Client: Which surface of barstar, the barnase inhibitor, here from Actinomycetes, does this nanobody cover?

The target sequence is: MGPVRGGGKPLRRPAGAAPAPLRAAAGVPAAGRPAVPNLWAPFDATGRARWLDPALHHWPGQDRPAGGTYHLDGRHVTDAEGFFCALGEAVNGPGGYFGRCLNGLSDALTGGFGATGPFTLVWHDHETARRCLGVRPLTAYPVTFPELLSFFREKHVEVVLA

The starting nanobody is: QVQLVETGGGLVQPGGSLRLSCTASGYSASYSNDNWVRQAPGKGLEWLSGIMEEGDSTYYVDSVKGRFTISRDNAKNTLYLQMNSLQPDDTAVYFCARLVIDEEEEELMIYWGQGTQVTVSS

The two are predicted to dock like this:
């Protein structure tokens, strides 16, 4: 689905004294786009997955070329949904999107979502995901930490664990 | 519509404590969480801590973990930030923010308070 949504104009903030974000800041994001990363982190897995719905609607308009370096904040990657939230923000800034499952990530790496693979991903605080996502596929868990690393290796994305 | 009002800021000596409050009016029926964010003089916004409206899980940036505690009183629709062991580099305007994901419209709404000043100085 790529057609124009209903044509309604989004409203960023309610009427009142306190516009979001700060009043004086240049570079206030477009409506529905956060000015600070990690606002998804307090959600449980369901809420994190829901976060990716509005994130999908915020596409940056053009791809950066292959060979870039992106920094993933791993501090809150406690589940697969958190990984995709953090990745979207690493590649495309606060509220950004870069896939919501491995198939979607594979598609995103070919272009159309703000960056073209291959690139380098610096995964800061990666131990959170190693601990929380597990190291062996057991049953219904869709994505483990080693599976993410193997996926990236197969897609020629260099992952630097920090 | 949601409106947020912060209180509890002030001047405190290093090592001191303050408790910030953020009282919300209005109601959010969809997925929502509450957050504390600060802006130090001349710097950008820094997310500090968050809590789901209906959950027990709390989240913190490393620099405040162990010193700051986020909590809610749902009966008063009030978010708190207990700040202990305050240091001069905690000096900032502190904002509460409520993030709401509207399931029907697939839209993100972020409501901000006006901010309250915290100054940590001898």
């Amino acid at each position: 689905m790529g057609p124009v949504r209903g044509g309604g104009k989004p409203l960023r903030r309610p009427a009142g004294a306190a516009p979001a974000p700060l009043r004086a800041a240049a570079g206030v994001p477009a409506a529905g786009r956060p000015a600070v990363p990690n606002l998804w982190a307090p959600f449980d897995a369901t809420g994190r997955a829901r976060w990716l719905d509005p994130a999908l609607h915020h596409w940056p308009g053009q791809d950066r070329p292959a060979g870039g370096t992106y920094h993933l904040d791993g501090r809150h990657v406690t589940d697969a949904e958190g990984f995709f939230c953090a990745l979207g923000e690493a590649v495309n800034g606060p509220g950004g999107y870069f896939g919501r499952c491995l198939n979607g990530l594979s598609d995103a790496l070919t272009g159309g979502f703000g960056a073209t693979g291959p690139f380098t991903l610096v995964w800061h605080d990666h131990e959170t995901a190693r601990r929380c996502l597990g190291v062996r596929p057991l049953t219904a868990y869709p994505v483990t930490f080693p599976e993410l690393l193997s996926f990236f290796r197969e897609k020629h994305v260099e992952v630097v664990l920090a | 519509q949601v409106q947020l009002v912060e209180t509890g800021g002030g001047l405190v000596q290093p090592g001191g404590s303050l408790r910030l409050s953020c009282t919300a009016s209005g109601y959010s029926a969809s997925y929502s969480n509450d957050n504390w964010v600060r802006q130090a003089p001349g710097k950008g916004l820094e997310w500090l801590s968050g809590i789901m409206e209906e959950g027990d899980s709390t989240y913190y940036v490393d620099s405040v973990k162990g010193r700051f505690t986020i909590s809610r009183d749902n009966a008063k629709n009030t978010l708190y930030l207990q700040m202990n062991s305050l240091q001069p580099d905690d000096t900032a305007v502190y904002f509460c923010a409520r993030l709401v994901i509207d399931e029907e419209e697939e839209e993100l709404m972020i409501y901000w308070g006006q901010g309250t000043q915290v100054t940590v100085s001898s």

Consultant: It covers a target loop running from Pro34 through Leu39, Pro42 and Phe43, and an adjoining helical surface bearing Arg50, Trp51, Pro54 and His57. Numbering is sequential along each chain, with no antibody scheme. All structures and binding outcomes here are calculated, and only experiments could confirm them.

Client: What happens with p.Gly50Ala, p.Glu103Phe and p.Glu106Leu together in the binder?

Consultant: Gly50 in CDR2 grazes target Pro42. In CDR3, Glu103 rests against target Arg50, while Glu106 hydrogen-bonds to target His57 near the like-charged Asp53. Predicted affinity decreases sharply, and no reliable binding arrangement emerges. Losing polar partners or crowding the glycine site could be responsible, but the swaps cannot be separated.

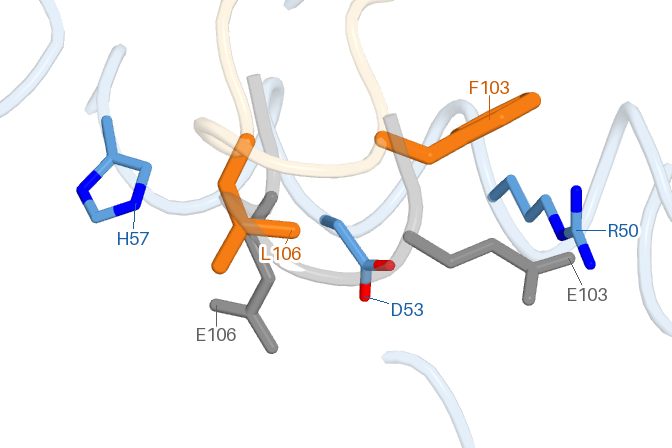
Binder swaps p.Glu106Leu and p.Glu103Phe are shown with target Arg50, Asp53 and His57, with old side chains gray, new ones orange and target residues blue. Here and below, any dashes link polar atoms that lie close in one sampled model; the description keeps to bonds found in a majority of the models.

Client: And p.Asn33Tyr?

Consultant: Asn33 in CDR1 hydrogen-bonds to the backbone of target Leu39 and lies against target Pro42 and Phe43. The swap is predicted to be very damaging, leaving the nanobody without a dependable placement. The aromatic ring probably needs more room than this loop allows.

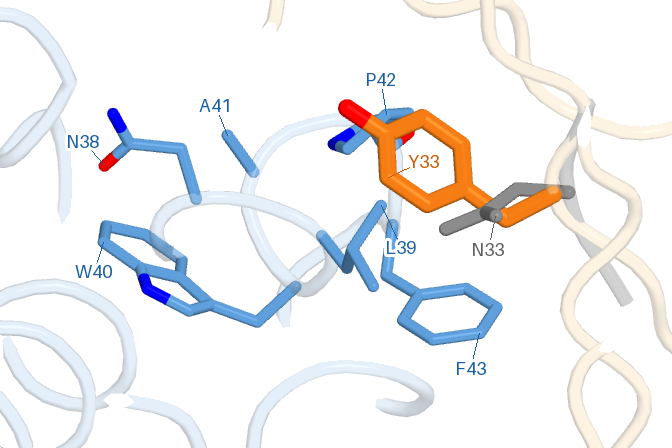
The p.Asn33Tyr variant is overlaid on the earlier pose beside target residues Asn38 to Phe43.

Client: What about p.Asn33Leu?

Consultant: This replaces the same hydrogen-bonding amide with a branched hydrocarbon. The variant is a much poorer predicted binder, again of uncertain placement. Leucine may add bulk beside the target backbone while offering it no polar partner.

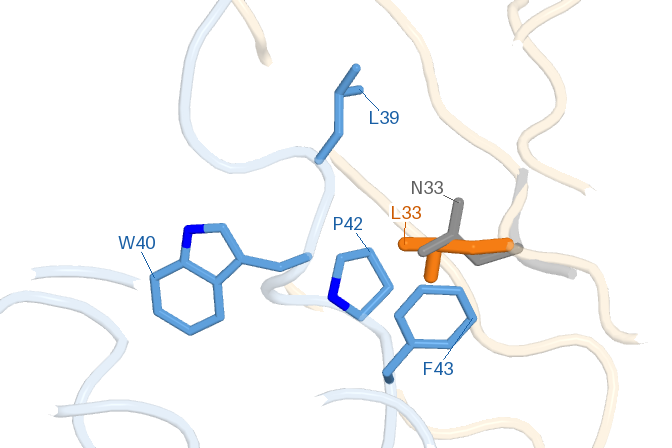
The p.Asn33Leu variant is superimposed on the earlier pose near target Leu39, Trp40, Pro42 and Phe43.

Client: How does p.Leu108Ser fare?

Consultant: Leu108 in CDR3 nestles among target Pro34, Trp51 and Pro54. Serine is predicted to destabilize the complex severely, and no trustworthy structure results. A small polar group presumably cannot cover those nonpolar rings. The starting sequence remains the working design.

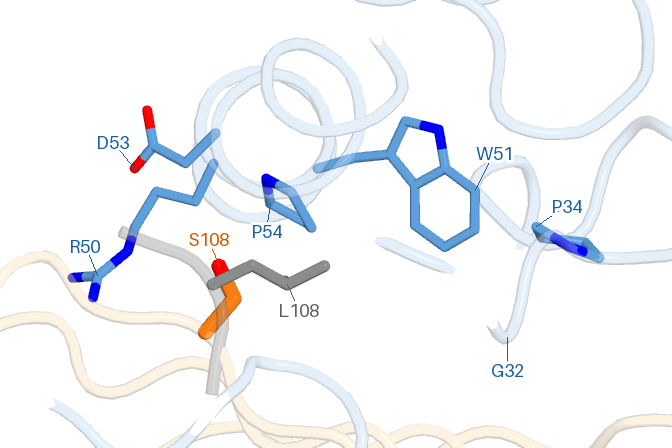
Binder swap p.Leu108Ser appears with target residues including Pro34, Trp51 and Pro54.

Client: What does p.Met52Asn do?

Consultant: Met52 in CDR2 leans on target Phe43 and Asp44. Predicted affinity increases, so Asn52 enters the working design. It only brushes target Pro42, but the nanobody shifts and its framework Val61 meets target Arg75. A shorter side chain may let the wider interface settle more comfortably.

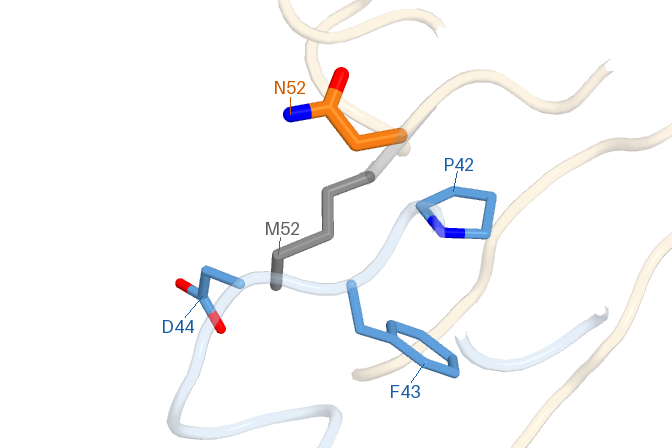
Binder swap p.Met52Asn is drawn beside target Pro42, Phe43 and Asp44.

Client: Suppose that design takes p.Tyr31Ser, p.Gly50Asn and p.Glu103Asp?

Consultant: Tyr31 in CDR1 covers target Thr46, Gly47 and Arg50; binder Gly50 skims target Pro42, and binder Glu103 touches target Arg50. The combination is predicted to be very harmful. Ser31 hydrogen-bonds to target Arg50, Asp103 forms a salt bridge with it, and Asn50 contacts target Pro42. However, the binder moves, separating its Trp47 from target Asn38 and His76, and its Val61 from target Arg75. The new polar bonds apparently cannot repay the lost packing, though no single swap can be blamed.

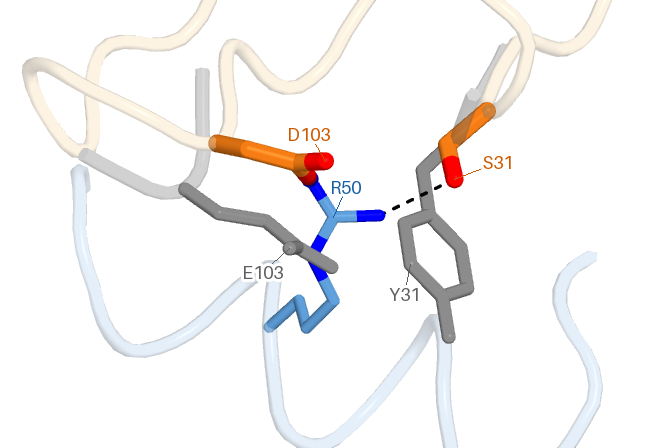
Swaps p.Tyr31Ser and p.Glu103Asp are shown with target Arg50, the old binder overlaid on the new pose.

Client: And p.Leu108Ser, now with binder Asn52 present?

Consultant: The leucine still sits against target Pro34, Trp51 and Pro54. Predicted affinity again decreases steeply. Serine retains only Pro54, and although the binder shifts to bring its Tyr31 onto target Phe43, the missing hydrophobic cover seems to matter more.

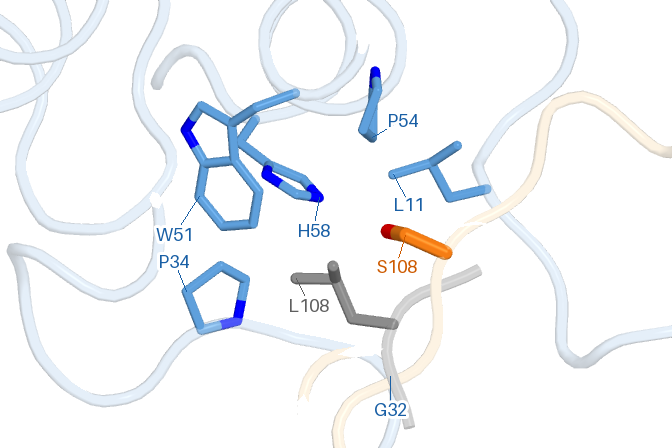
Binder swap p.Leu108Ser is viewed among target residues including Gly32, Pro34, Trp51 and Pro54.

Client: What about p.Asn52Lys?

Consultant: Binder Asn52 has just a glancing contact with target Pro42. Lysine is predicted to be highly damaging. It lies against Pro42 and forms a salt bridge with target Asp44, but the binder moves and its Val61 leaves target Arg75. As with methionine, a long side chain here may interfere with overall seating.

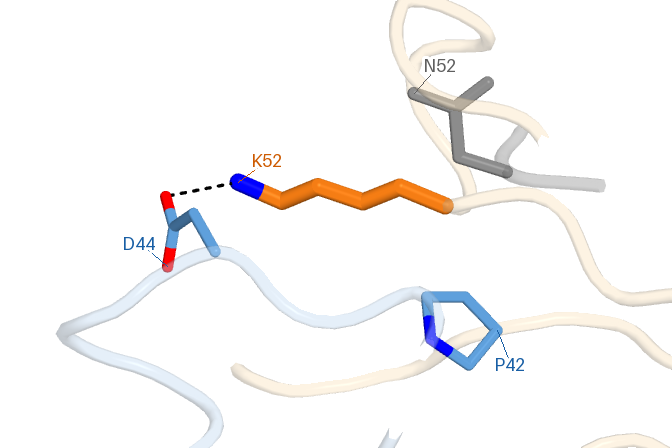
Binder swap p.Asn52Lys is shown with target Pro42 and Asp44.

Client: How does p.Asn33Ala compare?

Consultant: Binder Asn33 still bonds to the target's Leu39 backbone and touches its Pro42 and Phe43. Alanine is predicted to be advantageous and joins Asn52 in the working design. It keeps both ring contacts, and in the adjusted pose binder Asn35 takes over the backbone hydrogen bond. A small residue seems to fit well when a neighbour can satisfy that backbone.

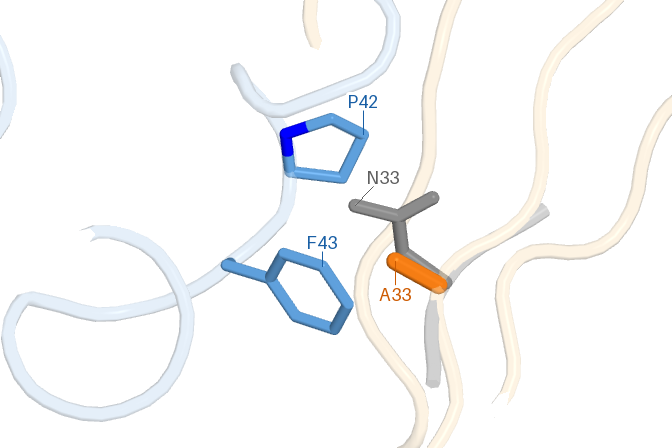
Swap p.Asn33Ala appears beside target Pro42 and Phe43, with the old binder superimposed on the new pose.

Client: And p.Ala33Phe from there?

Consultant: The alanine methyl sits against target Pro42 and Phe43. Phenylalanine is predicted to destabilize the complex greatly, with no convincing placement. Like tyrosine, it is probably too large.

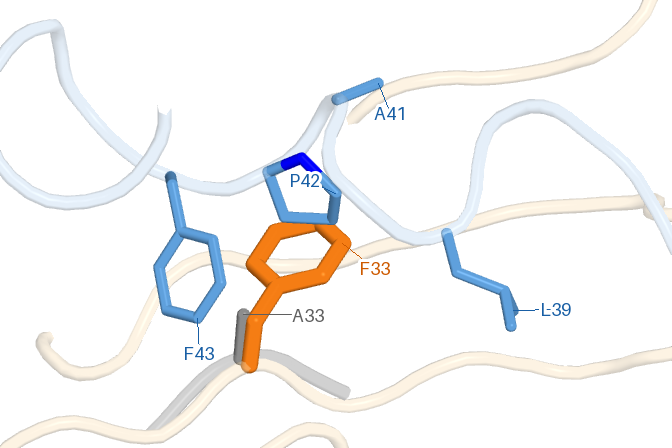
The p.Ala33Phe variant is laid over the earlier pose near target Leu39, Ala41, Pro42 and Phe43.

Client: What follows from p.Ala33Asn, p.Leu99Val and p.Ile110Val together?

Consultant: Binder Ala33 touches target Pro42 and Phe43. In CDR3, Leu99 meets target Leu39, Phe43 and Trp51, and Ile110 meets target Pro34. This variant is a better predicted binder, and all three swaps pass into the working design.

Val99 keeps the leucine's partners. Val110 retains target Pro34, adds target Leu39 and makes a backbone-to-backbone hydrogen bond with target Gly32. Asn33 reclaims the Leu39 bond from binder Asn35. The shifted pose also brings binder Trp47, Glu103 and Glu106 into contact with target Val36, Arg50 and His57, respectively. Smaller hydrophobic residues may let CDR3 sit closer, but the credit belongs to the group.

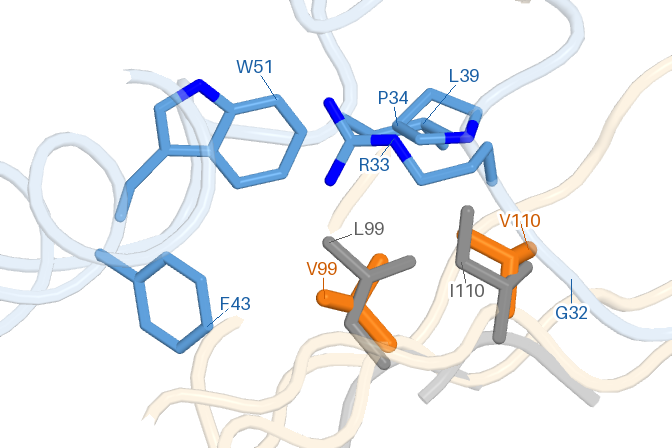
Swaps p.Ile110Val and p.Leu99Val are shown near target Gly32, Pro34, Leu39, Phe43 and Trp51, the old binder overlaid on the new pose.

Client: What is the effect of p.Tyr59Thr?

Consultant: Tyr59 in CDR2 spans target Ala41, Pro42 and His76. Threonine is predicted to be harmless, with no clear gain, so the working design keeps tyrosine. Thr59 reaches only Ala41. Framework Leu45, Phe95 and Trp112 leave target Pro29, while Trp112 picks up target Val28 and Ala30, including a backbone hydrogen bond to the latter. These exchanges may roughly cancel.

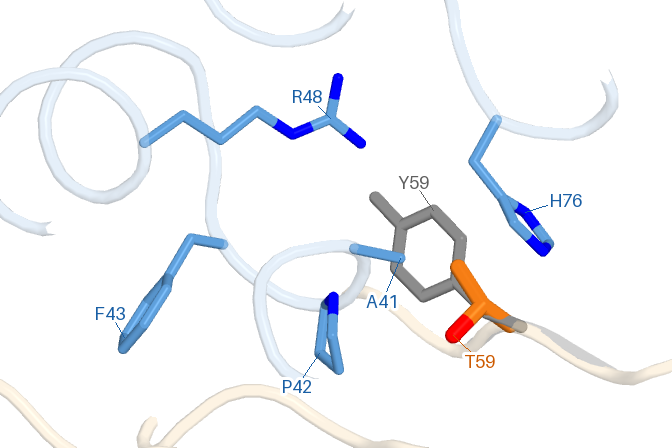
Binder swap p.Tyr59Thr is drawn with target residues including Ala41, Pro42 and His76.

Client: How about p.Ile51Phe, p.Ile101Trp and p.Leu108Tyr?

Consultant: Ile51 in CDR2 scarcely reaches target Pro42. In CDR3, Ile101 contacts target Phe43, Arg50 and Trp51, and Leu108 contacts target Pro34, Trp51 and Pro54. Predicted affinity decreases. Phe51 stays peripheral, Trp101 meets target Arg50 and Pro54, and Tyr108 takes over Ile101's former partners. Binder Asn52 gains a hydrogen bond to the target's Pro42 backbone and binder Glu107 a salt bridge with target Arg33, while binder Tyr31 and Trp47 lose some packing. Together, the larger rings probably match this surface less well.

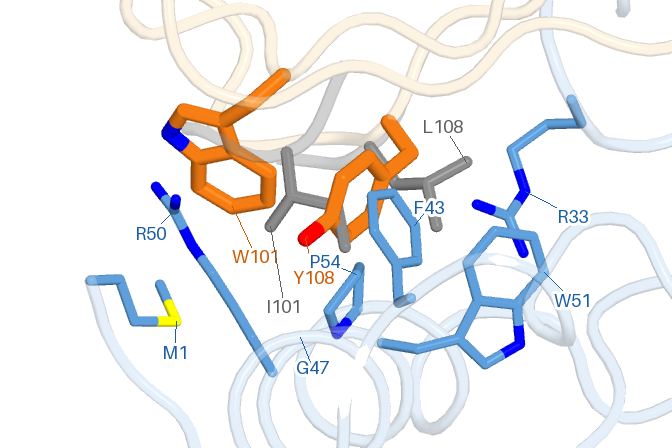
Binder swaps p.Leu108Tyr and p.Ile101Trp appear with target residues including Phe43, Arg50, Trp51 and Pro54.

Client: What does p.Asn33Leu do in this working design?

Consultant: The restored asparagine bonds to the target's Leu39 backbone beside Pro42 and Phe43. Leucine is predicted to be very harmful. It touches both rings but loses the hydrogen bond, and binder Trp47 parts from target Val36. Unlike with alanine, no replacement bond appears, so the backbone may be covered yet unsatisfied.

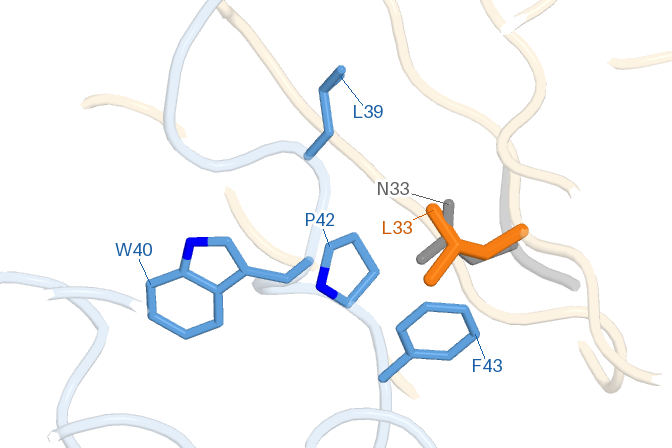
Binder swap p.Asn33Leu is shown beside target Leu39, Trp40, Pro42 and Phe43.

Client: And p.Asn33Leu combined with p.Glu105Asp and p.Glu106Arg?

Consultant: Binder Asn33 has those same contacts. In CDR3, Glu105 has no lasting partner, and Glu106 hydrogen-bonds to target His57. The variant is a far poorer predicted binder. Leu33 again lacks the backbone bond, Asp105 stays unengaged, and Arg106 merely skims target Pro54. Since leucine alone does comparable predicted damage, this says little about the other swaps.

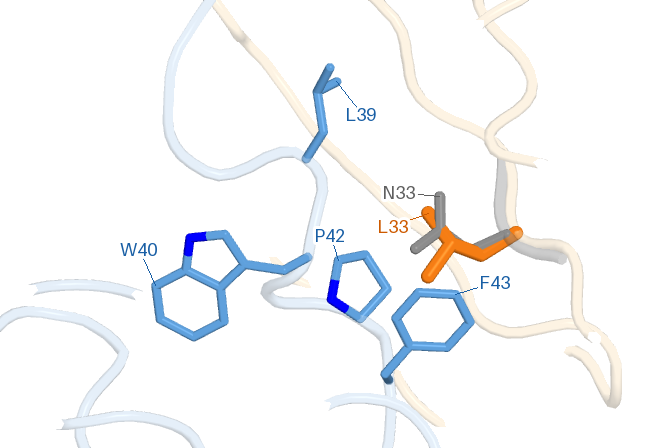
Swap p.Asn33Leu is drawn near target Leu39, Trp40, Pro42 and Phe43, with the old binder placed on the new pose.

Client: What about p.Tyr31Pro, p.Asn33Gln and p.Asn52Thr?

Consultant: Binder Tyr31 now covers target Phe43, Thr46, Gly47 and Arg50; binder Asn33 bonds to target Leu39, and binder Asn52 grazes target Pro42. The set is predicted to destabilize the complex substantially. Pro31 makes no persistent contact, Gln33 touches target Pro42 and Phe43 without the hydrogen bond, and Thr52 remains marginal. Losing the ring and lengthening the amide could both contribute.

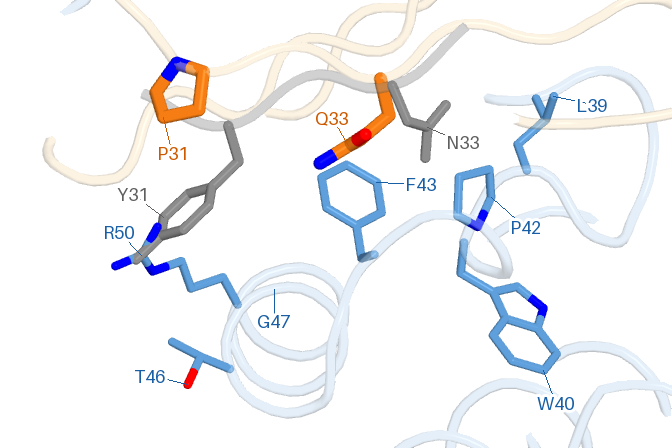
Binder swaps p.Asn33Gln and p.Tyr31Pro appear with target residues including Leu39, Phe43, Thr46 and Arg50.

Client: How do p.Asn33Ala, p.Glu106Arg and p.Met109Ser fare together?

Consultant: Binder Asn33 and Glu106 hydrogen-bond to target Leu39 and His57, respectively, and Met109 in CDR3 lies along target Ala31 and Gly32. The combination is predicted to be tolerated, with about the same affinity, and the working design stands. Ala33 keeps target Pro42 and Phe43, Arg106 brushes target Asp53, Ala55 and Leu56, and Ser109 hardly reaches target Gly32. Binder Leu108 trades target Pro54 for Leu56, while binder Tyr31 and Trp47 lose some packing. The contacts do not explain why these losses cost so little.

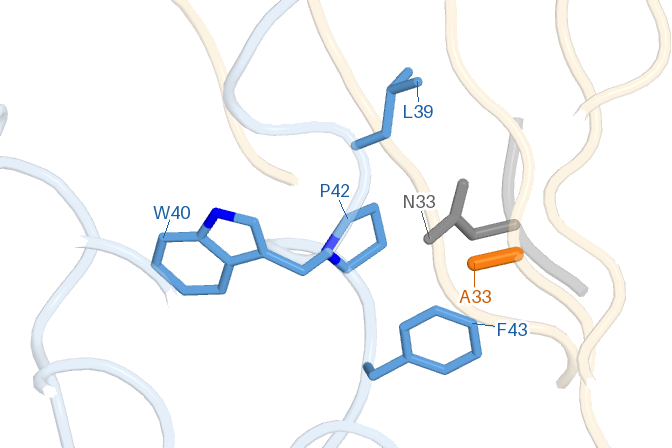
Binder swap p.Asn33Ala is viewed with target Leu39, Trp40, Pro42 and Phe43.

Client: Which design comes out best overall?

Consultant: The one carrying p.Met52Asn, p.Leu99Val and p.Ile110Val, with position 33 back at asparagine. It is a much better predicted binder than the start, with a confidently modelled interface.

Its sequence is: QVQLVETGGGLVQPGGSLRLSCTASGYSASYSNDNWVRQAPGKGLEWLSGINEEGDSTYYVDSVKGRFTISRDNAKNTLYLQMNSLQPDDTAVYFCARVVIDEEEEELMVYWGQGTQVTVSS

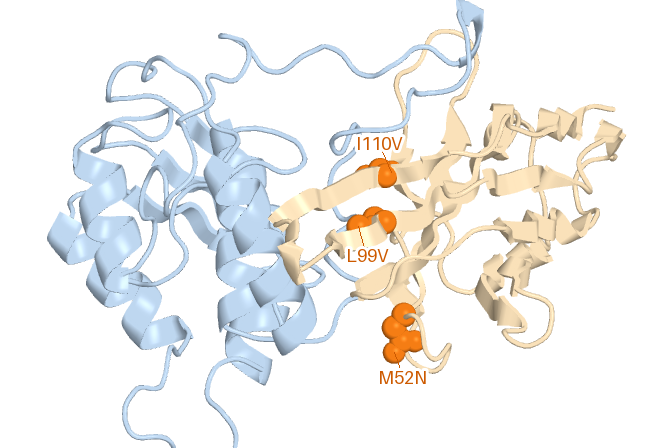
The whole final complex shows the target in pale blue and the binder in pale orange, with side chains that differ from the start as orange spheres.

Client: So what does this target want from a binder?

Consultant: The predictions favor moderately sized aliphatic side chains over the target's Pro34, Leu39, Phe43, Trp51 and Pro54, supplied by binder Val99, Ile101, Leu108 and Val110. Leu108 has the clearest individual support; the valines are supported only as part of a group. Binder position 33 suits a hydrogen-bonding asparagine or a small alanine, and position 52 prefers asparagine to the longer methionine or lysine.

Binder Tyr31 against the target helix and framework Trp47 and Val61 appear worth keeping, though no variant isolates them. Binder positions 59, 106 and 109 look more permissive, the last two judged only in combination.

The predictions argue against leucine or aromatic rings at binder position 33, serine at 108, and simultaneous aromatic swaps at 51, 101 and 108. They also favor preserving packing across the whole interface over gaining a salt bridge at its expense.